# Side-chain replacements in a minibinder against the RelE toxin

This site on the addiction module toxin RelE, from Thiotrichales, mixes hydrophobic side chains with lysines and acids across helices, strands and a loop. A binder has to cover the greasy parts while leaving nearby polar groups with partners or water.

Target sequence: MWQTVTETPTFSKIADKFLDEVTKEELIEYIANNPTAGDIIQGTGGCRKLRWKRAGTGKSSGIRTIYYFYNEQNPIYLLLAYPKSVIDNITDETKNILKQSVSKLKGGML

Starting 70-residue minibinder: MNKEKVEKAIEEAEEFLGEKTEEAFTFYIRLLQLFNAKTEEEWKEQRKELEKAAEKYSPRFKEIVKKLFE

This is the structural model for those sequences.
């Protein structure tokens, strides 16, 4: 059974700015079939970061997607997206924002 | 909840994303969280978080936050 992938409103707004629709659909499908592919980000309550690029070229460009996968009984939540041109690495403040978001999501999973 | 003012602040913040700084990115994210608040309770929570974070912002971002809640 595939995992349901849900966009948070914040992710949707950011994705509209940085991703075309085809790329977003491919990214979502990949995450739905590979929920643990992203690397765990310490300090975020379990968010994962996945690098995503269009097929065929270059390691230096693409979109970083931050998402939360708790278990197979809950949707996967897309939280943030950004290109490398916006920020190199997420920092403690961004991690705290993610941690707060995860806390609210887990409250709804009971 | 004056979401029109928040939307204008988001547009301003977007101009600074090219600077590739944590401050610009987190400010943008905080504004989006405020804009997407669905209830008065969520709005108050996000406003409080944005104002608290703004204590560390540079003058330009502090001014945007100040004008947002006048």

None of these binders has been made or assayed, and all structures and binding effects are predictions. Each candidate is built on and compared with the baseline, the best design so far. Replacements are always in the binder.

## Arg30Lys

Arg30Lys lowers predicted affinity. In the binder's second helix, either residue lies against target Ile97 and forms a salt bridge with Glu93. Arginine's broader charged group may suit the spot better, but the contacts show no clear cause.

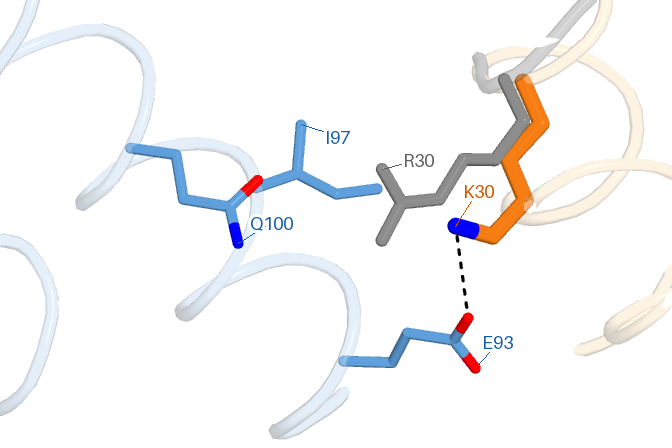
Arg30Lys near target Glu93 and Ile97, with the old side chain gray, the new one orange and target residues blue. Here and below, any dashes link polar atoms that lie close in one sampled model; a bond that most other predictions lack is treated as absent in the text.

## Gly18Pro, Glu22Lys, Glu45Lys and Ser58Gly

With Gly18Pro, Glu22Lys, Glu45Lys and Ser58Gly, predicted binding is reduced. Lys22 touches target Ile87 and Thr91 but lacks glutamate's hydrogen bonds to Thr91 and the Glu93 backbone. Reversing the charge at 45 removes a salt bridge with target Lys104. Either loss could matter, as could the loop replacements at 18 and 58, which make no lasting contact.

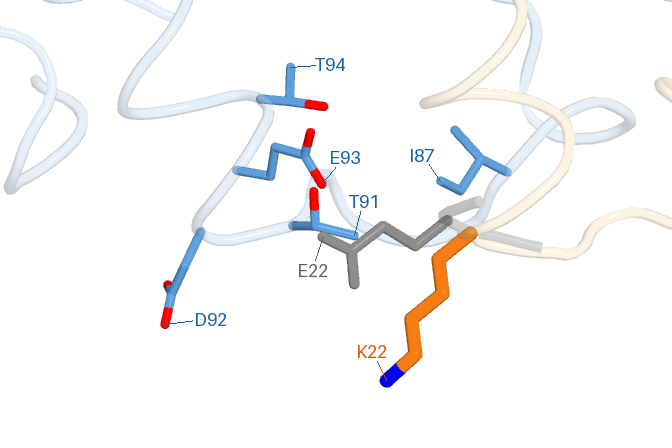
Glu22Lys with target Ile87, Thr91 and Glu93.

## Leu17Phe, Phe25Trp, Asn36Ile and Glu45Lys

Predicted affinity falls sharply for Leu17Phe, Phe25Trp, Asn36Ile and Glu45Lys. The binder shifts: Trp25 reaches target Ile66 and Leu80, and position 36 leaves target Pro9 for Ser101, Lys104 and Leu105. Position 17 loses target Val86, and the salt bridge from 45 disappears. Added bulk may force the move, though no replacement can be singled out.

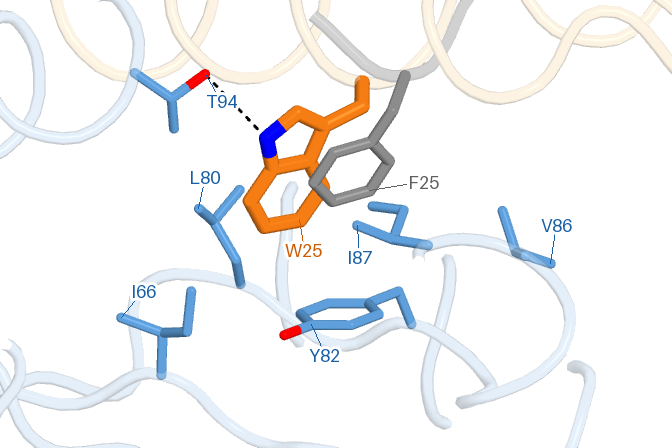
Phe25Trp among target Ile66, Leu80, Tyr82 and Ile87.

## Leu32Tyr

Leu32Tyr is predicted to be severely damaging. Leu32, in the second helix, rests against target Thr10, Lys13 and Ile14, whereas the tyrosine candidate cannot be placed reliably. A long, rigid ring probably fits poorly against this target helix.

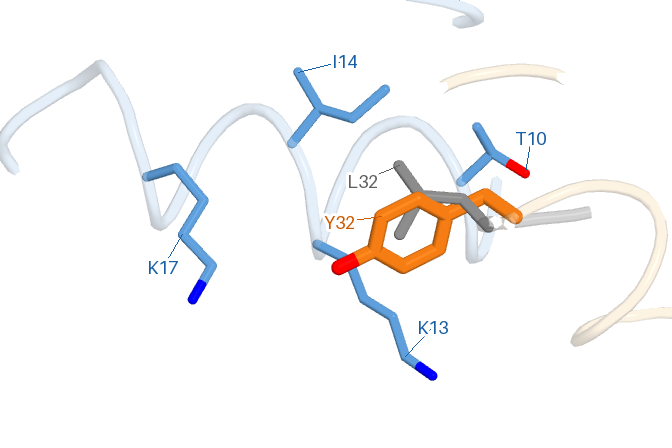
Leu32Tyr beside target Thr10, Lys13 and Ile14.

## Glu14Met and Gln46Val

Glu14Met with Gln46Val gives much lower predicted affinity, and no dependable binding arrangement emerges. Glu14, in the first helix, forms a salt bridge with target Lys17 that methionine cannot make. Gln46 only grazes target Lys104, but valine's modest helix propensity could also contribute.

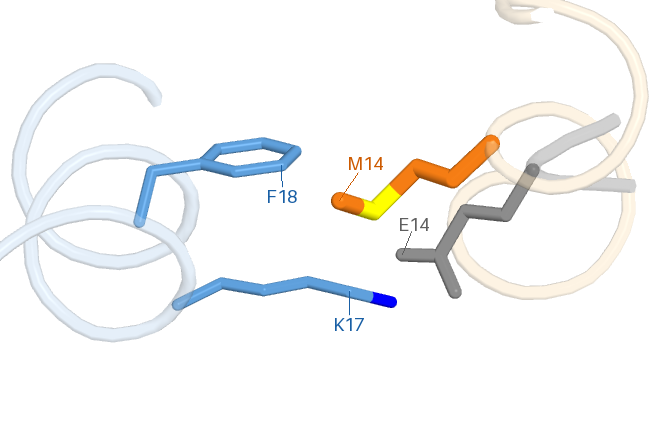
Glu14Met near target Lys17 and Phe18.

## Phe25Glu

Predicted binding is greatly reduced by Phe25Glu. The ring, in the second helix, covers target Tyr82, Val86 and Ile87. Glutamate instead hydrogen-bonds to target Thr94 and the Thr91 backbone, and the binder slides, pulling its Ile29 off target Leu80. The new polar bonds apparently cannot repay the lost hydrophobic burial.

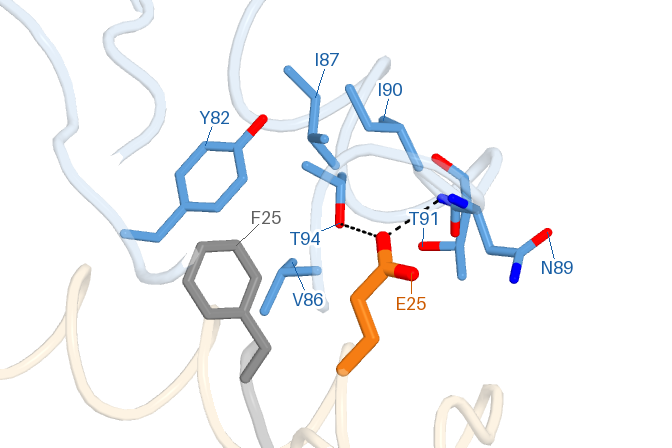
Phe25Glu with target Tyr82, Ile87, Thr91 and Thr94.

## Glu22Leu, Asn36Gln, Glu45Met and Glu49Ala

Combining Glu22Leu, Asn36Gln, Glu45Met and Glu49Ala lowers predicted affinity. Leu22 trades hydrogen bonds for contact with target Val86, Gln36 stays on target Pro9, and neither Met45 nor Ala49 engages the target. The salt bridge to target Lys104 is again missing, one possible cause among several.

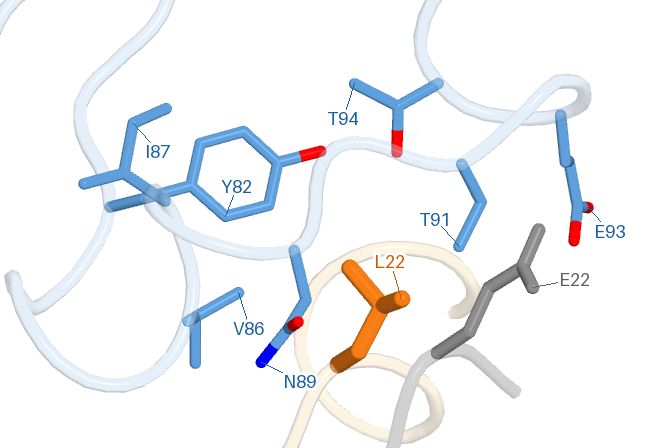
Glu22Leu near target Val86 and Thr91.

## Glu22Lys, Phe25Met, Gln33Leu and Glu49Pro

For Glu22Lys, Phe25Met, Gln33Leu and Glu49Pro, predicted affinity is lower. Lys22 forfeits the hydrogen bonds, Met25 exchanges target Val86 for Leu80, and Leu33 meets target Ile97, Gln100 and Lys104. The binder moves, drawing its Leu32 away from target Thr10 and Lys13. Proline may also distort the third helix.

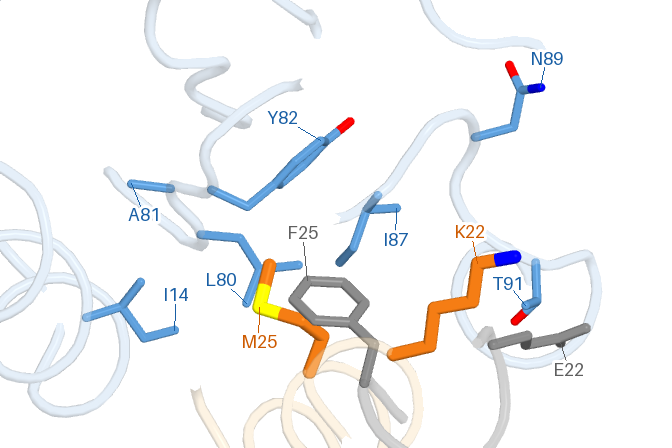
Phe25Met and Glu22Lys with target Leu80, Tyr82 and Ile87.

## Glu14Lys

With Glu14Lys alone, predicted affinity falls. The new side chain still touches target Lys17, but a salt bridge has become a pairing of positive charges, which suggests that the acid is useful here.

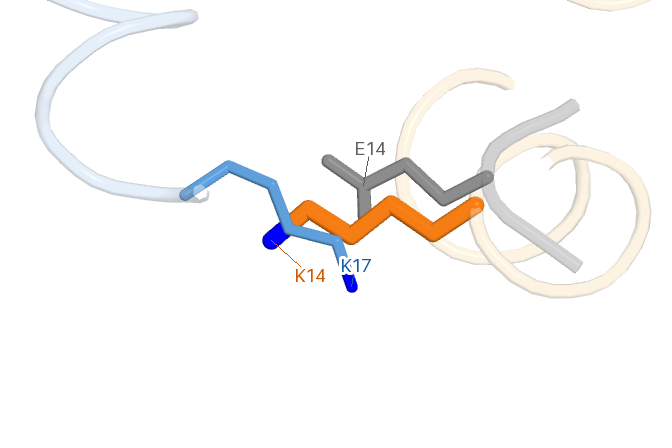
Glu14Lys next to target Lys17.

## Phe25Leu and Leu32Phe

Phe25Leu plus Leu32Phe is predicted to be highly damaging, leaving the binder's position uncertain. The swap takes a ring away from target Tyr82 and Ile87 and adds one where leucine meets target Ile14. Overall composition is unchanged, so local shape probably matters.

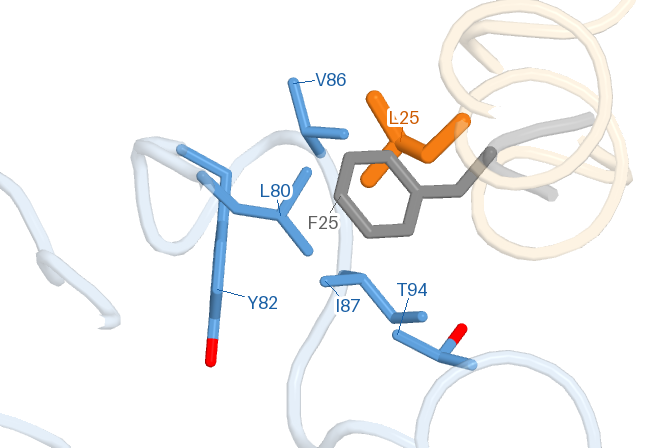
Phe25Leu near target Tyr82 and Ile87, with the candidate laid onto the baseline pose.

## Thr26Lys and Leu32Ser

Thr26Lys and Leu32Ser make predicted affinity drop steeply, and no trustworthy complex results. Thr26 sits against target Glu93 and Thr94, where lysine may be too long. Serine would leave target Ile14 with less hydrophobic cover. Their effects cannot be separated.

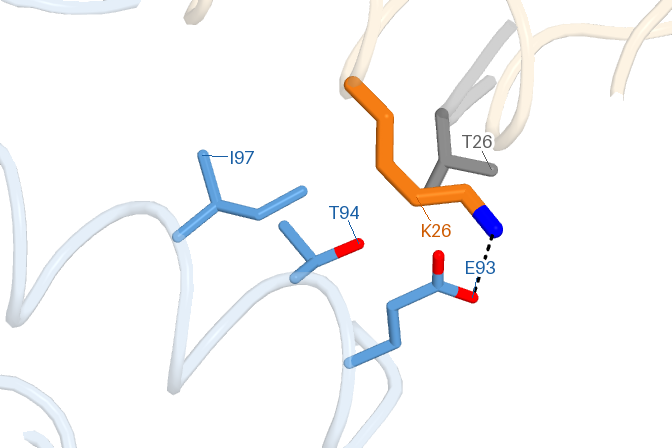
Thr26Lys beside target Glu93, Thr94 and Ile97.

## Glu22Tyr, Arg30Ile, Leu32Trp and Tyr57Phe

Predicted binding is heavily reduced with Glu22Tyr, Arg30Ile, Leu32Trp and Tyr57Phe. Without a reliable placement, the new contacts are unknown. Ile30 cannot keep the salt bridge to target Glu93, Phe57 lacks the hydroxyl near that acid, and the rings at 22 and 32 may crowd the interface.

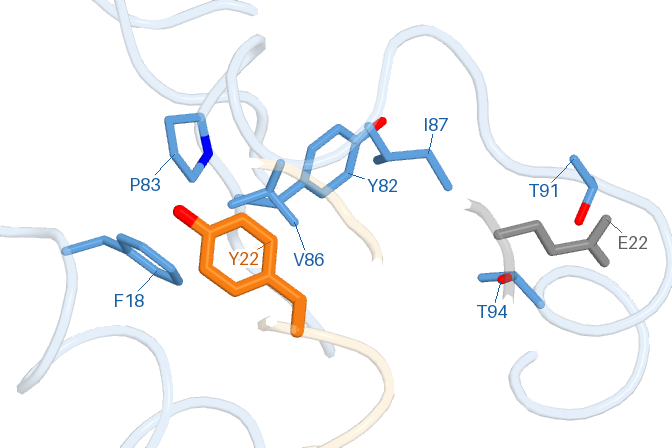
Glu22Tyr near target Ile87 and Thr91, with the candidate laid onto the baseline pose.

## Arg60Lys

Arg60Lys raises predicted affinity and becomes the baseline. Position 60, in the fourth helix, makes no lasting target contact with either residue, so the interface does not explain the gain.

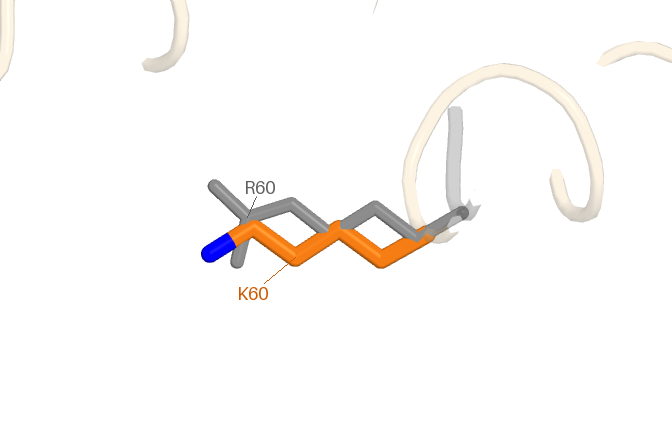
Arg60Lys, with no target residue close enough to draw.

## Thr21Lys, Phe25Tyr, Ile29Val and Gln33Glu

With Thr21Lys, Phe25Tyr, Ile29Val and Gln33Glu, predicted binding is improved, and all four carry forward. Tyr25 keeps the ring's contacts with target Tyr82, Val86 and Ile87 and adds a hydrogen bond to the Ala81 backbone. Val29 still meets target Leu80 and Ile97, Glu33 preserves a hydrogen bond to target Thr10, and Lys21 stays peripheral. Satisfying a strand's backbone is an attractive explanation, but the credit belongs to the group.

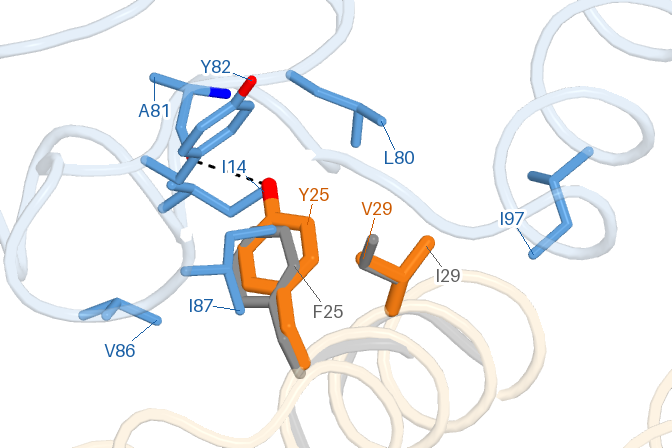
Phe25Tyr and Ile29Val with target Leu80, Ala81, Tyr82 and Ile97.

## Leu32Phe

Predicted affinity is far lower with Leu32Phe alone. The ring touches target Lys13 and Ile14 but misses Thr10. Farther away, binder Leu17 loses target Lys17 and Phe18, and binder Lys20 loses its salt bridge to target Asp88. As with tyrosine, an aromatic side chain seems to disturb the fit.

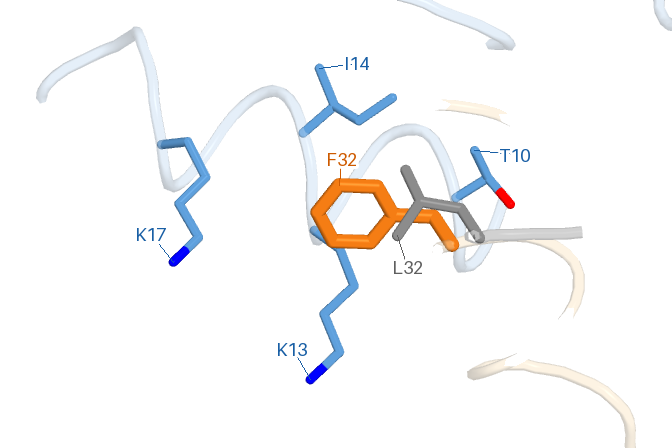
Leu32Phe against target Thr10, Lys13 and Ile14.

## Tyr25Met

Tyr25Met causes a large fall in predicted affinity. Methionine retains target Ile87 but gives up Tyr82, Val86 and the Ala81 hydrogen bond. A flexible hydrophobic chain appears to be a poor substitute for the ring and its hydroxyl.

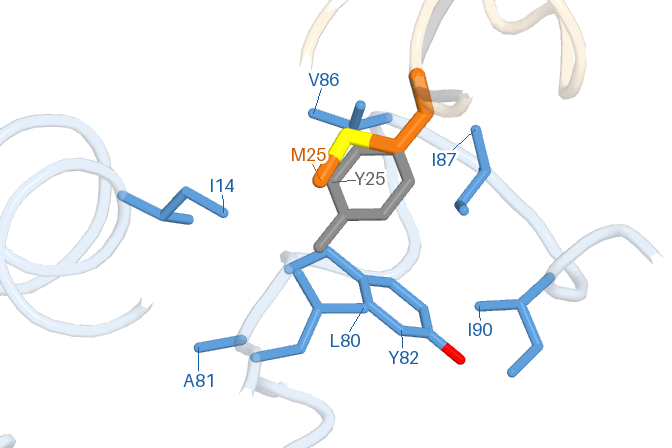
Tyr25Met with target Ala81, Tyr82, Val86 and Ile87.

## Leu17Phe, Tyr28Met, Arg30Asp and Glu49Asp

Together, Leu17Phe, Tyr28Met, Arg30Asp and Glu49Asp are predicted to be very damaging, with no credible docking. Asp30 puts an acid where arginine pairs with target Glu93, and Asp49 retains a negative charge nearby. Phe17 may misfit leucine's place against target Lys17, Phe18 and Val86, while Met28 replaces only a glancing contact. Repulsion is plausible but not isolated.

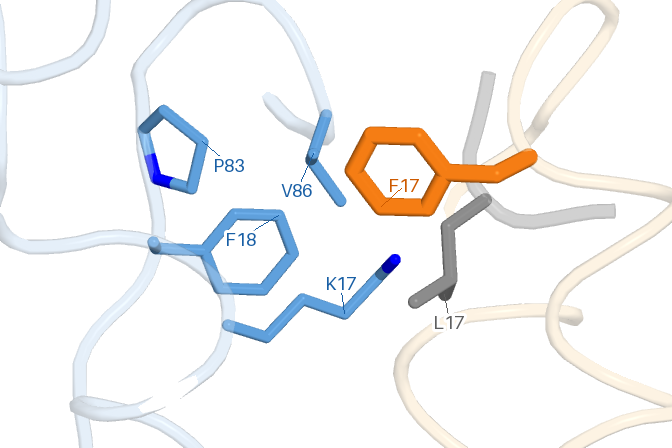
Leu17Phe near target Lys17, Phe18 and Val86, with the candidate laid onto the baseline pose.

## Glu22Ala and Phe35Leu

Predicted affinity rises with Glu22Ala and Phe35Leu, and both join the baseline. By this stage Glu22 rests against target Ile87 without its earlier hydrogen bonds, and alanine merely brushes that loop. Leu35 keeps the contact with target Lys13. Removing an unpaired charge may help, although either replacement could be responsible.

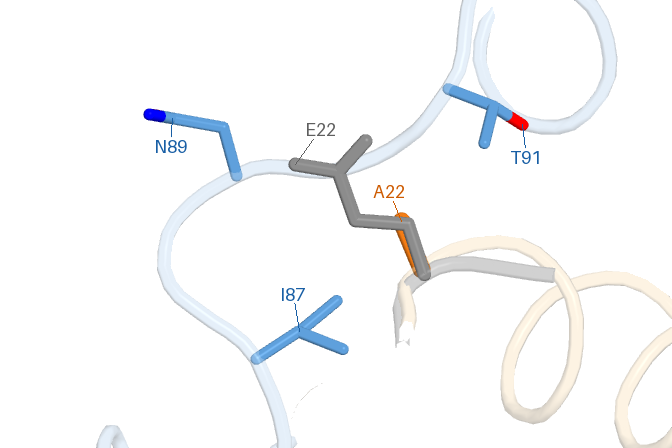
Glu22Ala near target Ile87, Asn89 and Thr91.

## Leu32Lys and Tyr57Glu

Leu32Lys with Tyr57Glu strongly reduces predicted binding, and the complex is poorly defined. Lysine would bring positive charge to target Lys13 and Ile14, while glutamate swaps a hydrogen-bond donor to target Glu93 for a like charge. Both could be unfavorable.

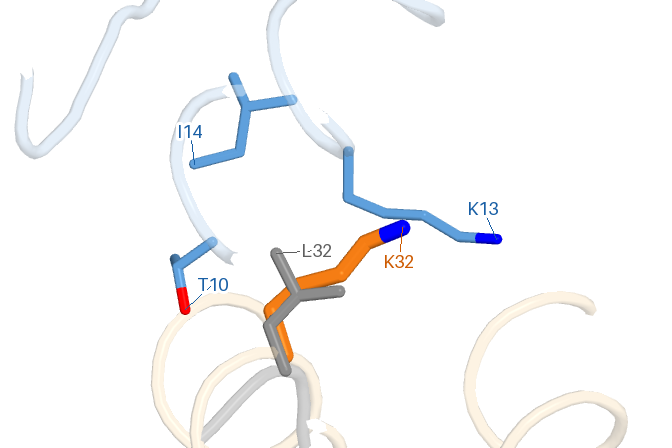
Leu32Lys near target Thr10, Lys13 and Ile14, with the candidate laid onto the baseline pose.

## What the target wants from a binder

The best design carries Thr21Lys, Glu22Ala, Phe25Tyr, Ile29Val, Gln33Glu, Phe35Leu and Arg60Lys. Its predicted affinity is much higher than the starting design's, and its interface is modelled with confidence.

Final sequence: MNKEKVEKAIEEAEEFLGEKKAEAYTFYVRLLELLNAKTEEEWKEQRKELEKAAEKYSPKFKEIVKKLFE

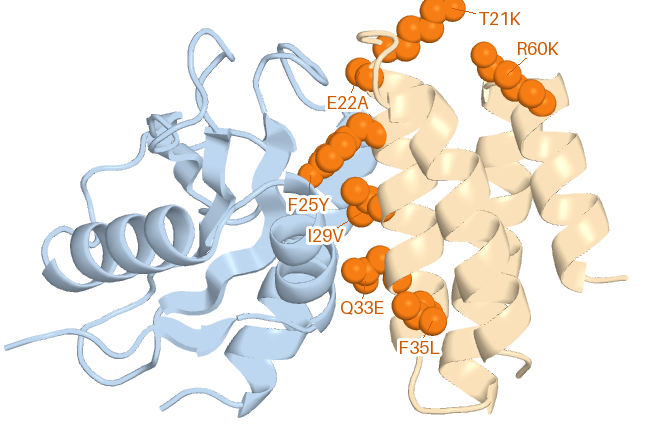
The final complex, with the target pale blue, the binder pale orange and side chains that differ from the start as orange spheres.

The predictions favor an interface centered on the binder's second helix. Position 25 suits an aromatic ring against target Tyr82 and Ile87, with tyrosine also bonding to the Ala81 backbone. Position 32 favors leucine against target Thr10, Lys13 and Ile14, as every candidate that changes it has much lower predicted affinity. Between them, a branched aliphatic residue at 29 covers target Leu80 and Ile97.

Around this core, the predictions favor complementary charges: binder Glu14 for target Lys17, and binder Arg30 for target Glu93. The final model also pairs binder Glu7 and Lys20 with target Lys13 and Asp88, respectively. Binder Thr26 hydrogen-bonds to target Thr91 and Thr94, binder Glu33 and Asn36 to Thr10, and binder Tyr57 to Glu93, though none of these is varied alone. Alanine appears sufficient at 22.

The clearest things to avoid in these predictions are aromatic bulk at 32, an acid or a flexible chain in place of the ring at 25, and positive charge at 14.